# Substitutions in a minibinder against SigS

The target is the RNA polymerase sigma factor SigS from Odoribacteraceae.

Target sequence: MGSQPITSFWGQDENKVFRYLYNKYAATLRYFSAKYLDNDDTIEDVIQDAFVNLWEKRDEFTSENAIKAYLYKTVRSLSVDVIRRKDIVNRYAKKIIMEEDDREFFLENIIESEVFQMIQTVFNELTPACKEVYQLSLQGKSHEEISRLLNISVNTVKKHKNNANHYMRQRLKHVLAFLVYI

Starting binder: SRLAERVRRLRRLAPSSGASPLLVLLLAILAEPLEDIEESKDDDDEDDEDDIEEFEELVERFLAIVKRRLRR

All structures and effects on binding are computed rather than measured, reflecting how a structure prediction model judges the interface.

## Trial 1

What does Phe55→Gln/Ile65→Phe do to the starting binder, the first baseline?

Prediction: The modelled interface deteriorates sharply. Binder Phe55 lies against target Arg169, Leu172 and Lys173, and binder Ile65 against target Val180. The variant cannot be placed reliably. Losing the aromatic packing at 55 is a plausible cause, but extra bulk at 65 could also matter.

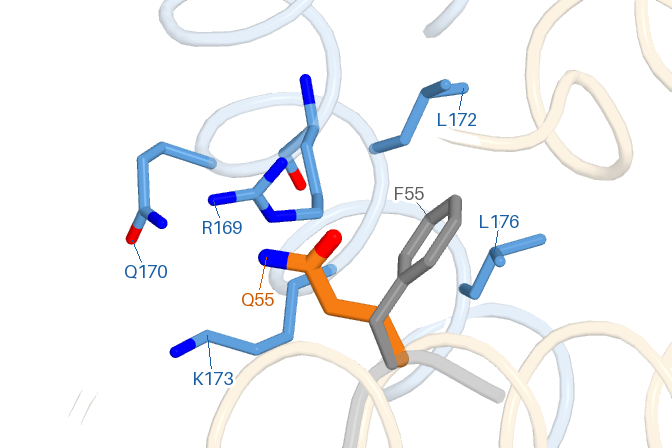
Phe55→Gln laid onto the baseline pose, with the old side chain gray, the new one orange, and target residues including Arg169, Leu172 and Lys173 blue. Dashes in these pictures mark polar contacts in a single prediction; some don't hold up in repeat predictions, and the text doesn't count them.

## Trial 2

How does Glu32→Gln/Phe55→Glu fare?

Prediction: A large predicted loss, with no dependable pose. Glutamine removes the charge that pairs binder Glu32 with target Lys161, while glutamate puts a charge where the ring covered target Leu172. Burying that charge may be costly, though neither substitution is isolated.

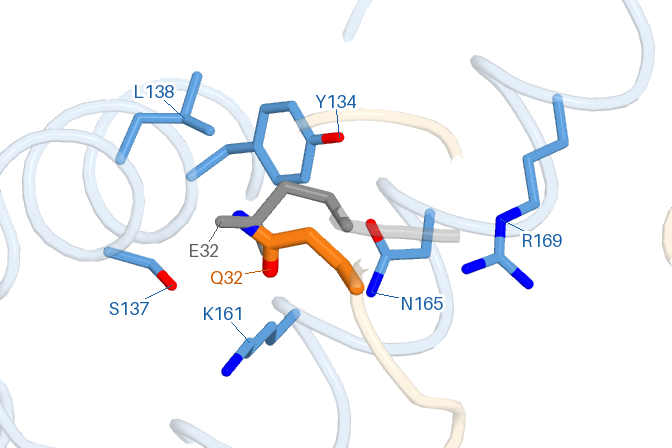
Glu32→Gln near target Tyr134, Ser137 and Lys161.

## Trial 3

What follows from Leu22→Phe/Ile29→Val?

Prediction: Predicted affinity is far lower. Binder Leu22 rests on target Glu112, and binder Ile29 sits among the target's hydrophobic Met118, Ile119, Met168 and Leu172. One side chain grows and the other shrinks; without a trustworthy pose, either could be responsible.

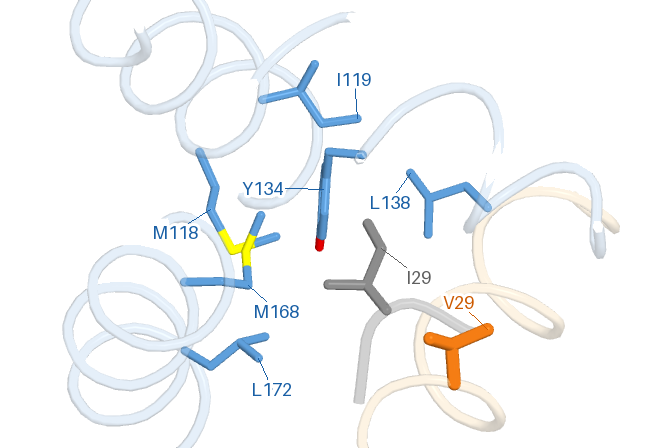
Ile29→Val laid onto the baseline pose, among target Met118, Ile119, Met168 and Leu172.

## Trial 4

What is the effect of Leu30→Phe/Asp36→Phe?

Prediction: The variant underperforms badly in silico, and its placement is uncertain. In the binder's second helix, Leu30 meets target Leu172 and Leu176, while Asp36 meets target Asn165. Two bulky rings may crowd this face of the helix.

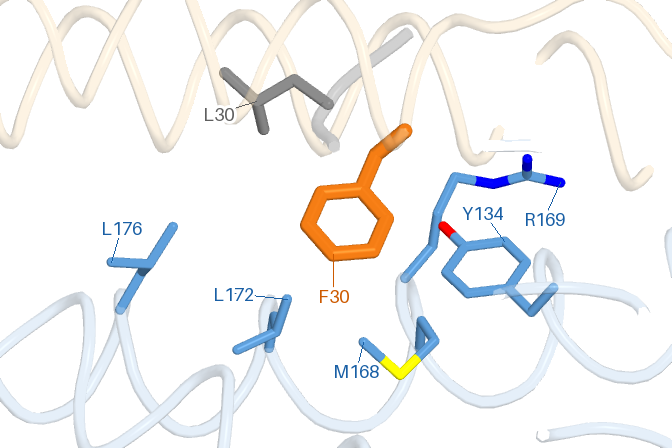
Leu30→Phe beside target Leu172 and Leu176.

## Trial 5

What does Ile29→Leu do alone?

Prediction: It brings a large predicted loss. Leucine keeps isoleucine's size and hydrophobicity but branches farther from the backbone. This baseline may be sensitive to shape near target Ile119 and Met168, although no reliable pose shows how.

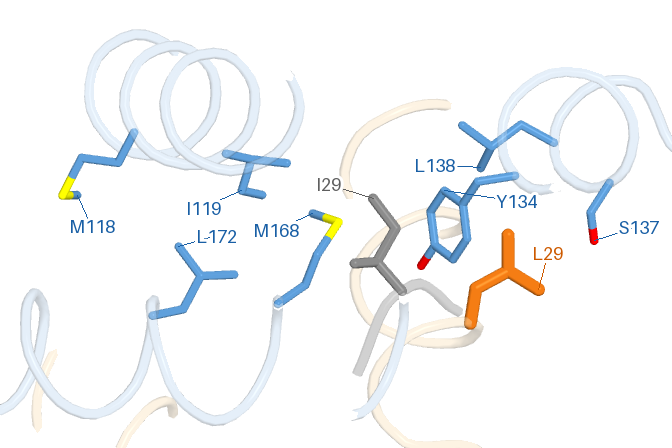
Ile29→Leu among target Met118, Ile119, Met168 and Leu172.

## Trial 6

How does Glu32→Met/Arg69→Lys compare with the baseline?

Prediction: The modelled interface improves, and both substitutions are carried forward. Binder Met32 still lies against target Tyr134, Ser137 and Leu138, but gives up glutamate's salt bridge to Lys161 and hydrogen bonds to Ser137 and Asn165. Where binder Arg69 only grazed the target, Lys69 forms salt bridges with target Glu104 and Glu108. The gain could come from more hydrophobic packing, the new charge pairs, or both.

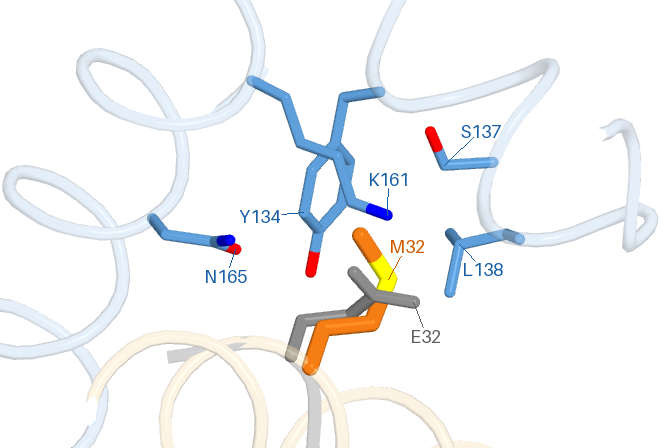
Glu32→Met beside target Tyr134, Ser137, Leu138 and Lys161.

## Trial 7

What happens with Pro33→Val?

Prediction: Predicted affinity is higher, so Val33 joins the baseline. Proline touches target Leu172, whereas valine reaches Asn165, Met168 and Arg169. Valine also restores a backbone amide hydrogen, which may let the second helix settle differently. Elsewhere, binder Ser20 gains a hydrogen bond to target Glu112 and binder Leu25 meets target Leu138, while binder Ile29 and Leu30 shed some packing.

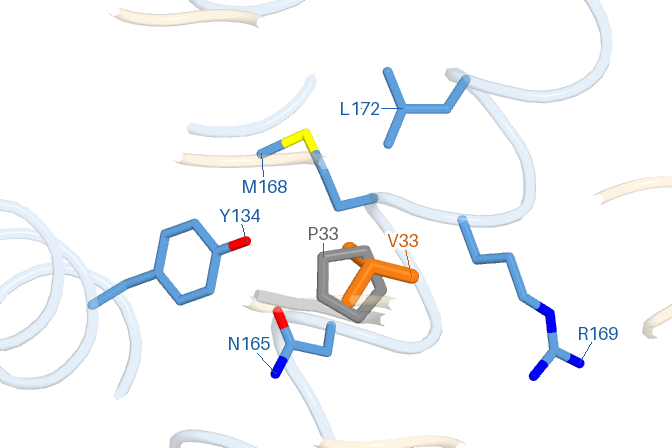
Pro33→Val near target Asn165, Met168, Arg169 and Leu172.

## Trial 8

What comes of Leu10→Ala/Ser40→His?

Prediction: The modelled interface is about as good, and the baseline stays. Binder position 10, in the first helix, makes no lasting target contact with either side chain. Binder His40 merely brushes target Asn162, which loses its contact with binder Asp36. Both substituted positions appear peripheral.

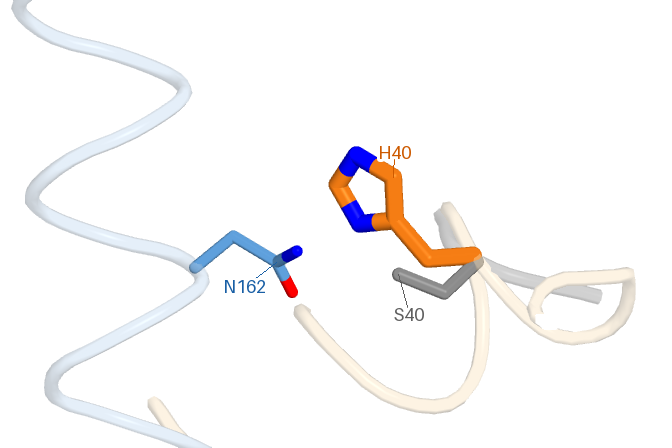
Ser40→His near target Asn162.

## Trial 9

How does Leu30→Ile/Ile52→Ala perform?

Prediction: It roughly matches the baseline in silico and is not kept. Binder Ile30 retains the contact with target Leu172 and adds Leu176, while position 52 hardly reaches target Arg169 before or after. A similarly sized aliphatic side chain seems acceptable at 30.

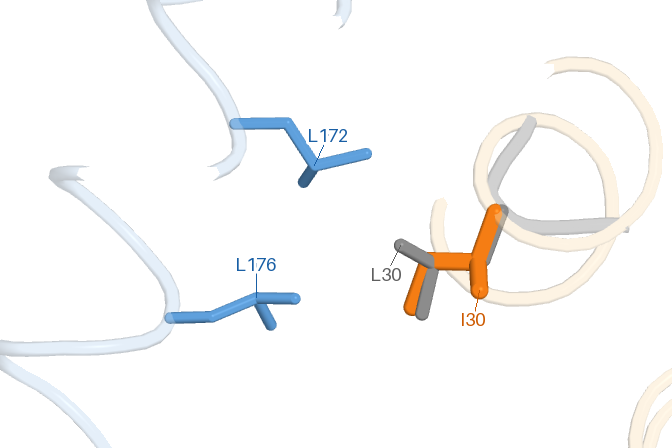
Leu30→Ile beside target Leu172 and Leu176.

## Trial 10

What does Val33→Leu/Phe62→Val do?

Prediction: The modelled interface deteriorates. Both positions keep their target partners: Asn165, Met168 and Arg169 for 33, and Leu176 and Leu179 for 62. Among other shifts, binder Leu25 loses target Ile119 and Leu138. Added bulk at 33 may displace the helix, or valine at 62 may cover its leucine partners less fully.

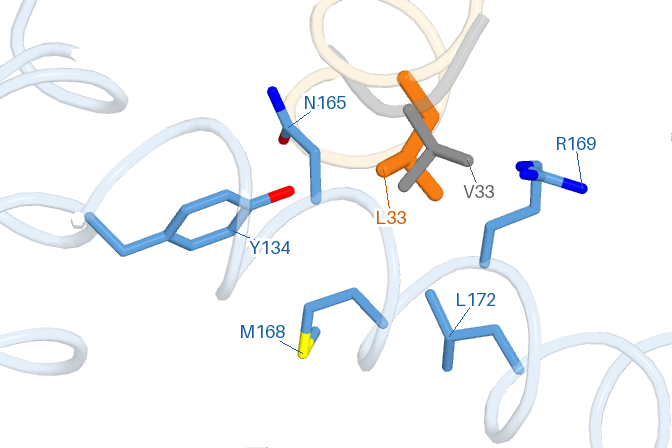
Val33→Leu near target Asn165, Met168 and Arg169.

## Trial 11

What about Ser40→His by itself?

Prediction: Predicted affinity is essentially unchanged, and serine stays. Unlike serine, histidine rests against target Asn162, but this contact at the rim apparently adds little.

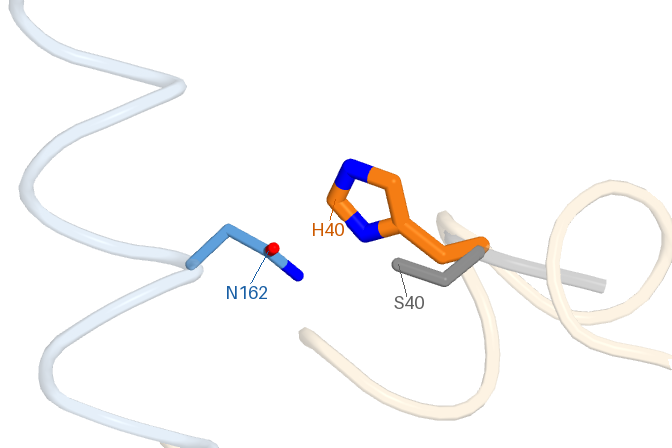
Ser40→His alongside target Asn162.

## Trial 12

Where does Met32→Leu/Val59→Asn leave the design?

Prediction: It underperforms in silico. Binder Leu32 keeps methionine's packing partners and adds a backbone hydrogen bond to target Asn165, while position 59 only skims target Leu176 either way. The contacts do not explain the loss. Asparagine, polar and a poor helix former, might unsettle the third helix.

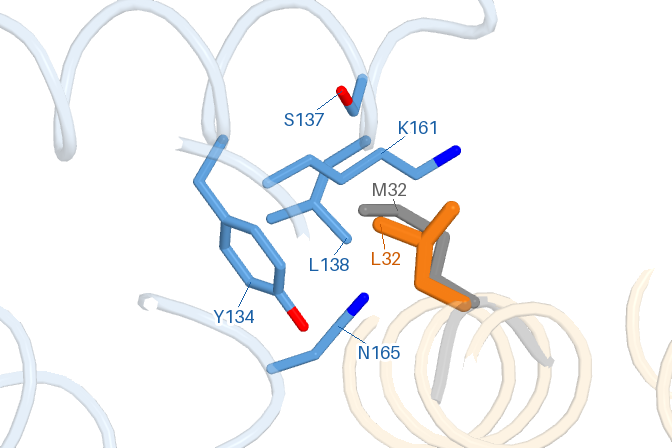
Met32→Leu beside target Tyr134, Ser137, Leu138 and Asn165.

## Trial 13

How does Leu22→Thr/Ile29→Leu fare?

Prediction: There is no clear predicted change, and the baseline stands. Binder Thr22 keeps target Glu112 and Val115 and adds Ile111. Binder Leu29 keeps target Ile119, Leu138 and Met168 and adds Tyr134. Set against Trial 5, this suggests that leucine's fit at 29 depends on the surrounding sequence.

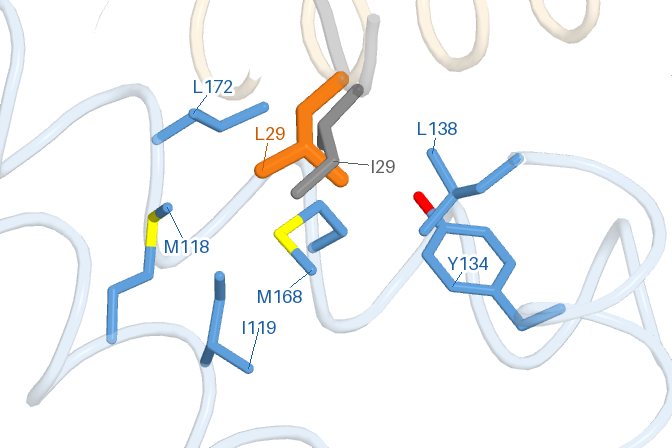
Ile29→Leu among target Ile119, Tyr134, Leu138 and Met168.

## Trial 14

What does Leu22→Thr do alone?

Prediction: Predicted affinity is lower. Threonine gains a hydrogen bond to target Glu112 and touches Phe116, but nearby packing rearranges: binder Leu26 leaves target Val115, and binder Ile29 leaves target Ile119. The polar bond may not repay the lost hydrophobic surface, a cost that Leu29 appears to offset in Trial 13.

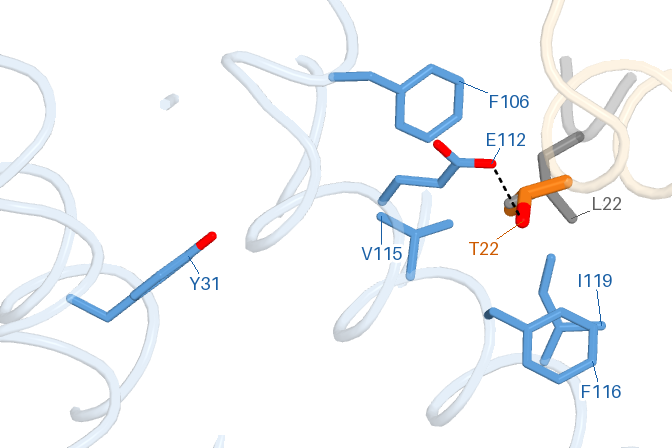
Leu22→Thr beside target Glu112, Val115 and Phe116.

## Trial 15

What results from Val33→Pro/Arg61→Phe?

Prediction: A large predicted loss, with no credible pose. Binder Val33 lay against target Asn165, Met168 and Arg169, and binder Arg61 against target Val180. Restoring proline reverses the favorable substitution of Trial 7 and probably contributes, but phenylalanine's share is unknown.

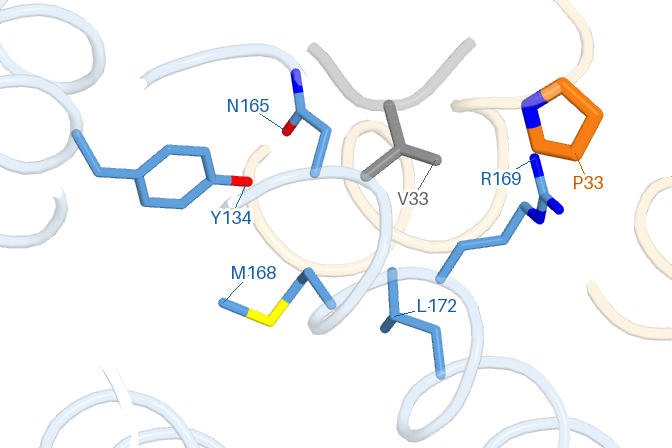
Val33→Pro laid onto the baseline pose, near target Asn165, Met168 and Arg169.

## What does this target want from a binder?

The best design comes from Trial 7 and carries Glu32→Met/Pro33→Val/Arg69→Lys. It far outperforms the start in silico, with a confidently modelled interface.

Final binder: SRLAERVRRLRRLAPSSGASPLLVLLLAILAMVLEDIEESKDDDDEDDEDDIEEFEELVERFLAIVKRKLRR

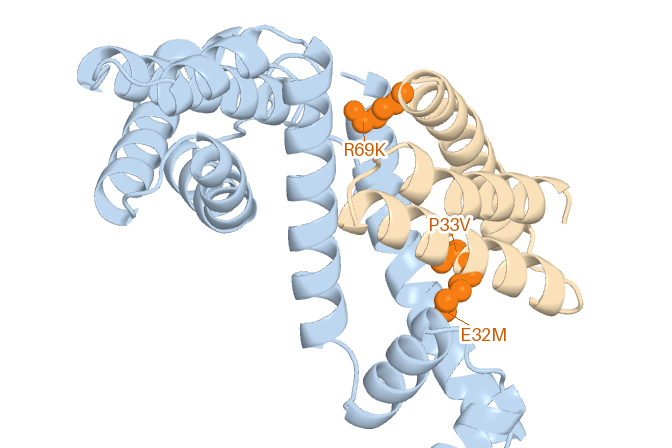
The final complex, with the target pale blue, the binder pale orange and the substituted side chains as orange spheres.

The predictions favor a hydrophobic face on the binder's second helix: Leu22 and Leu26 on target Val115, Leu25 and Ile29 on target Ile119 and Leu138, and leucine or isoleucine at 30 on target Leu172. Methionine at 32 covers target Tyr134 and Leu138. Valine at 33, against target Met168, is the only gain over a baseline traced to a single substitution.

On the third helix, the favored design keeps Phe55, Leu58, Phe62 and Ile65 along target Leu172, Leu176, Leu179 and Val180. Complementary charges flank this strip: binder Asp48, Asp51 and Glu54 face the target's Arg169 and Lys173 patch, and binder Lys69 pairs with target Glu108.

The predictions disfavor proline at binder position 33 and threonine alone at 22, and make leucine at 29 dependent on context. Paired trials also caution, less directly, against polar residues at 55 or 59, aromatic rings at 30 or 36, and a smaller side chain at 62. Positions 10, 40 and 52 seem to offer little leverage.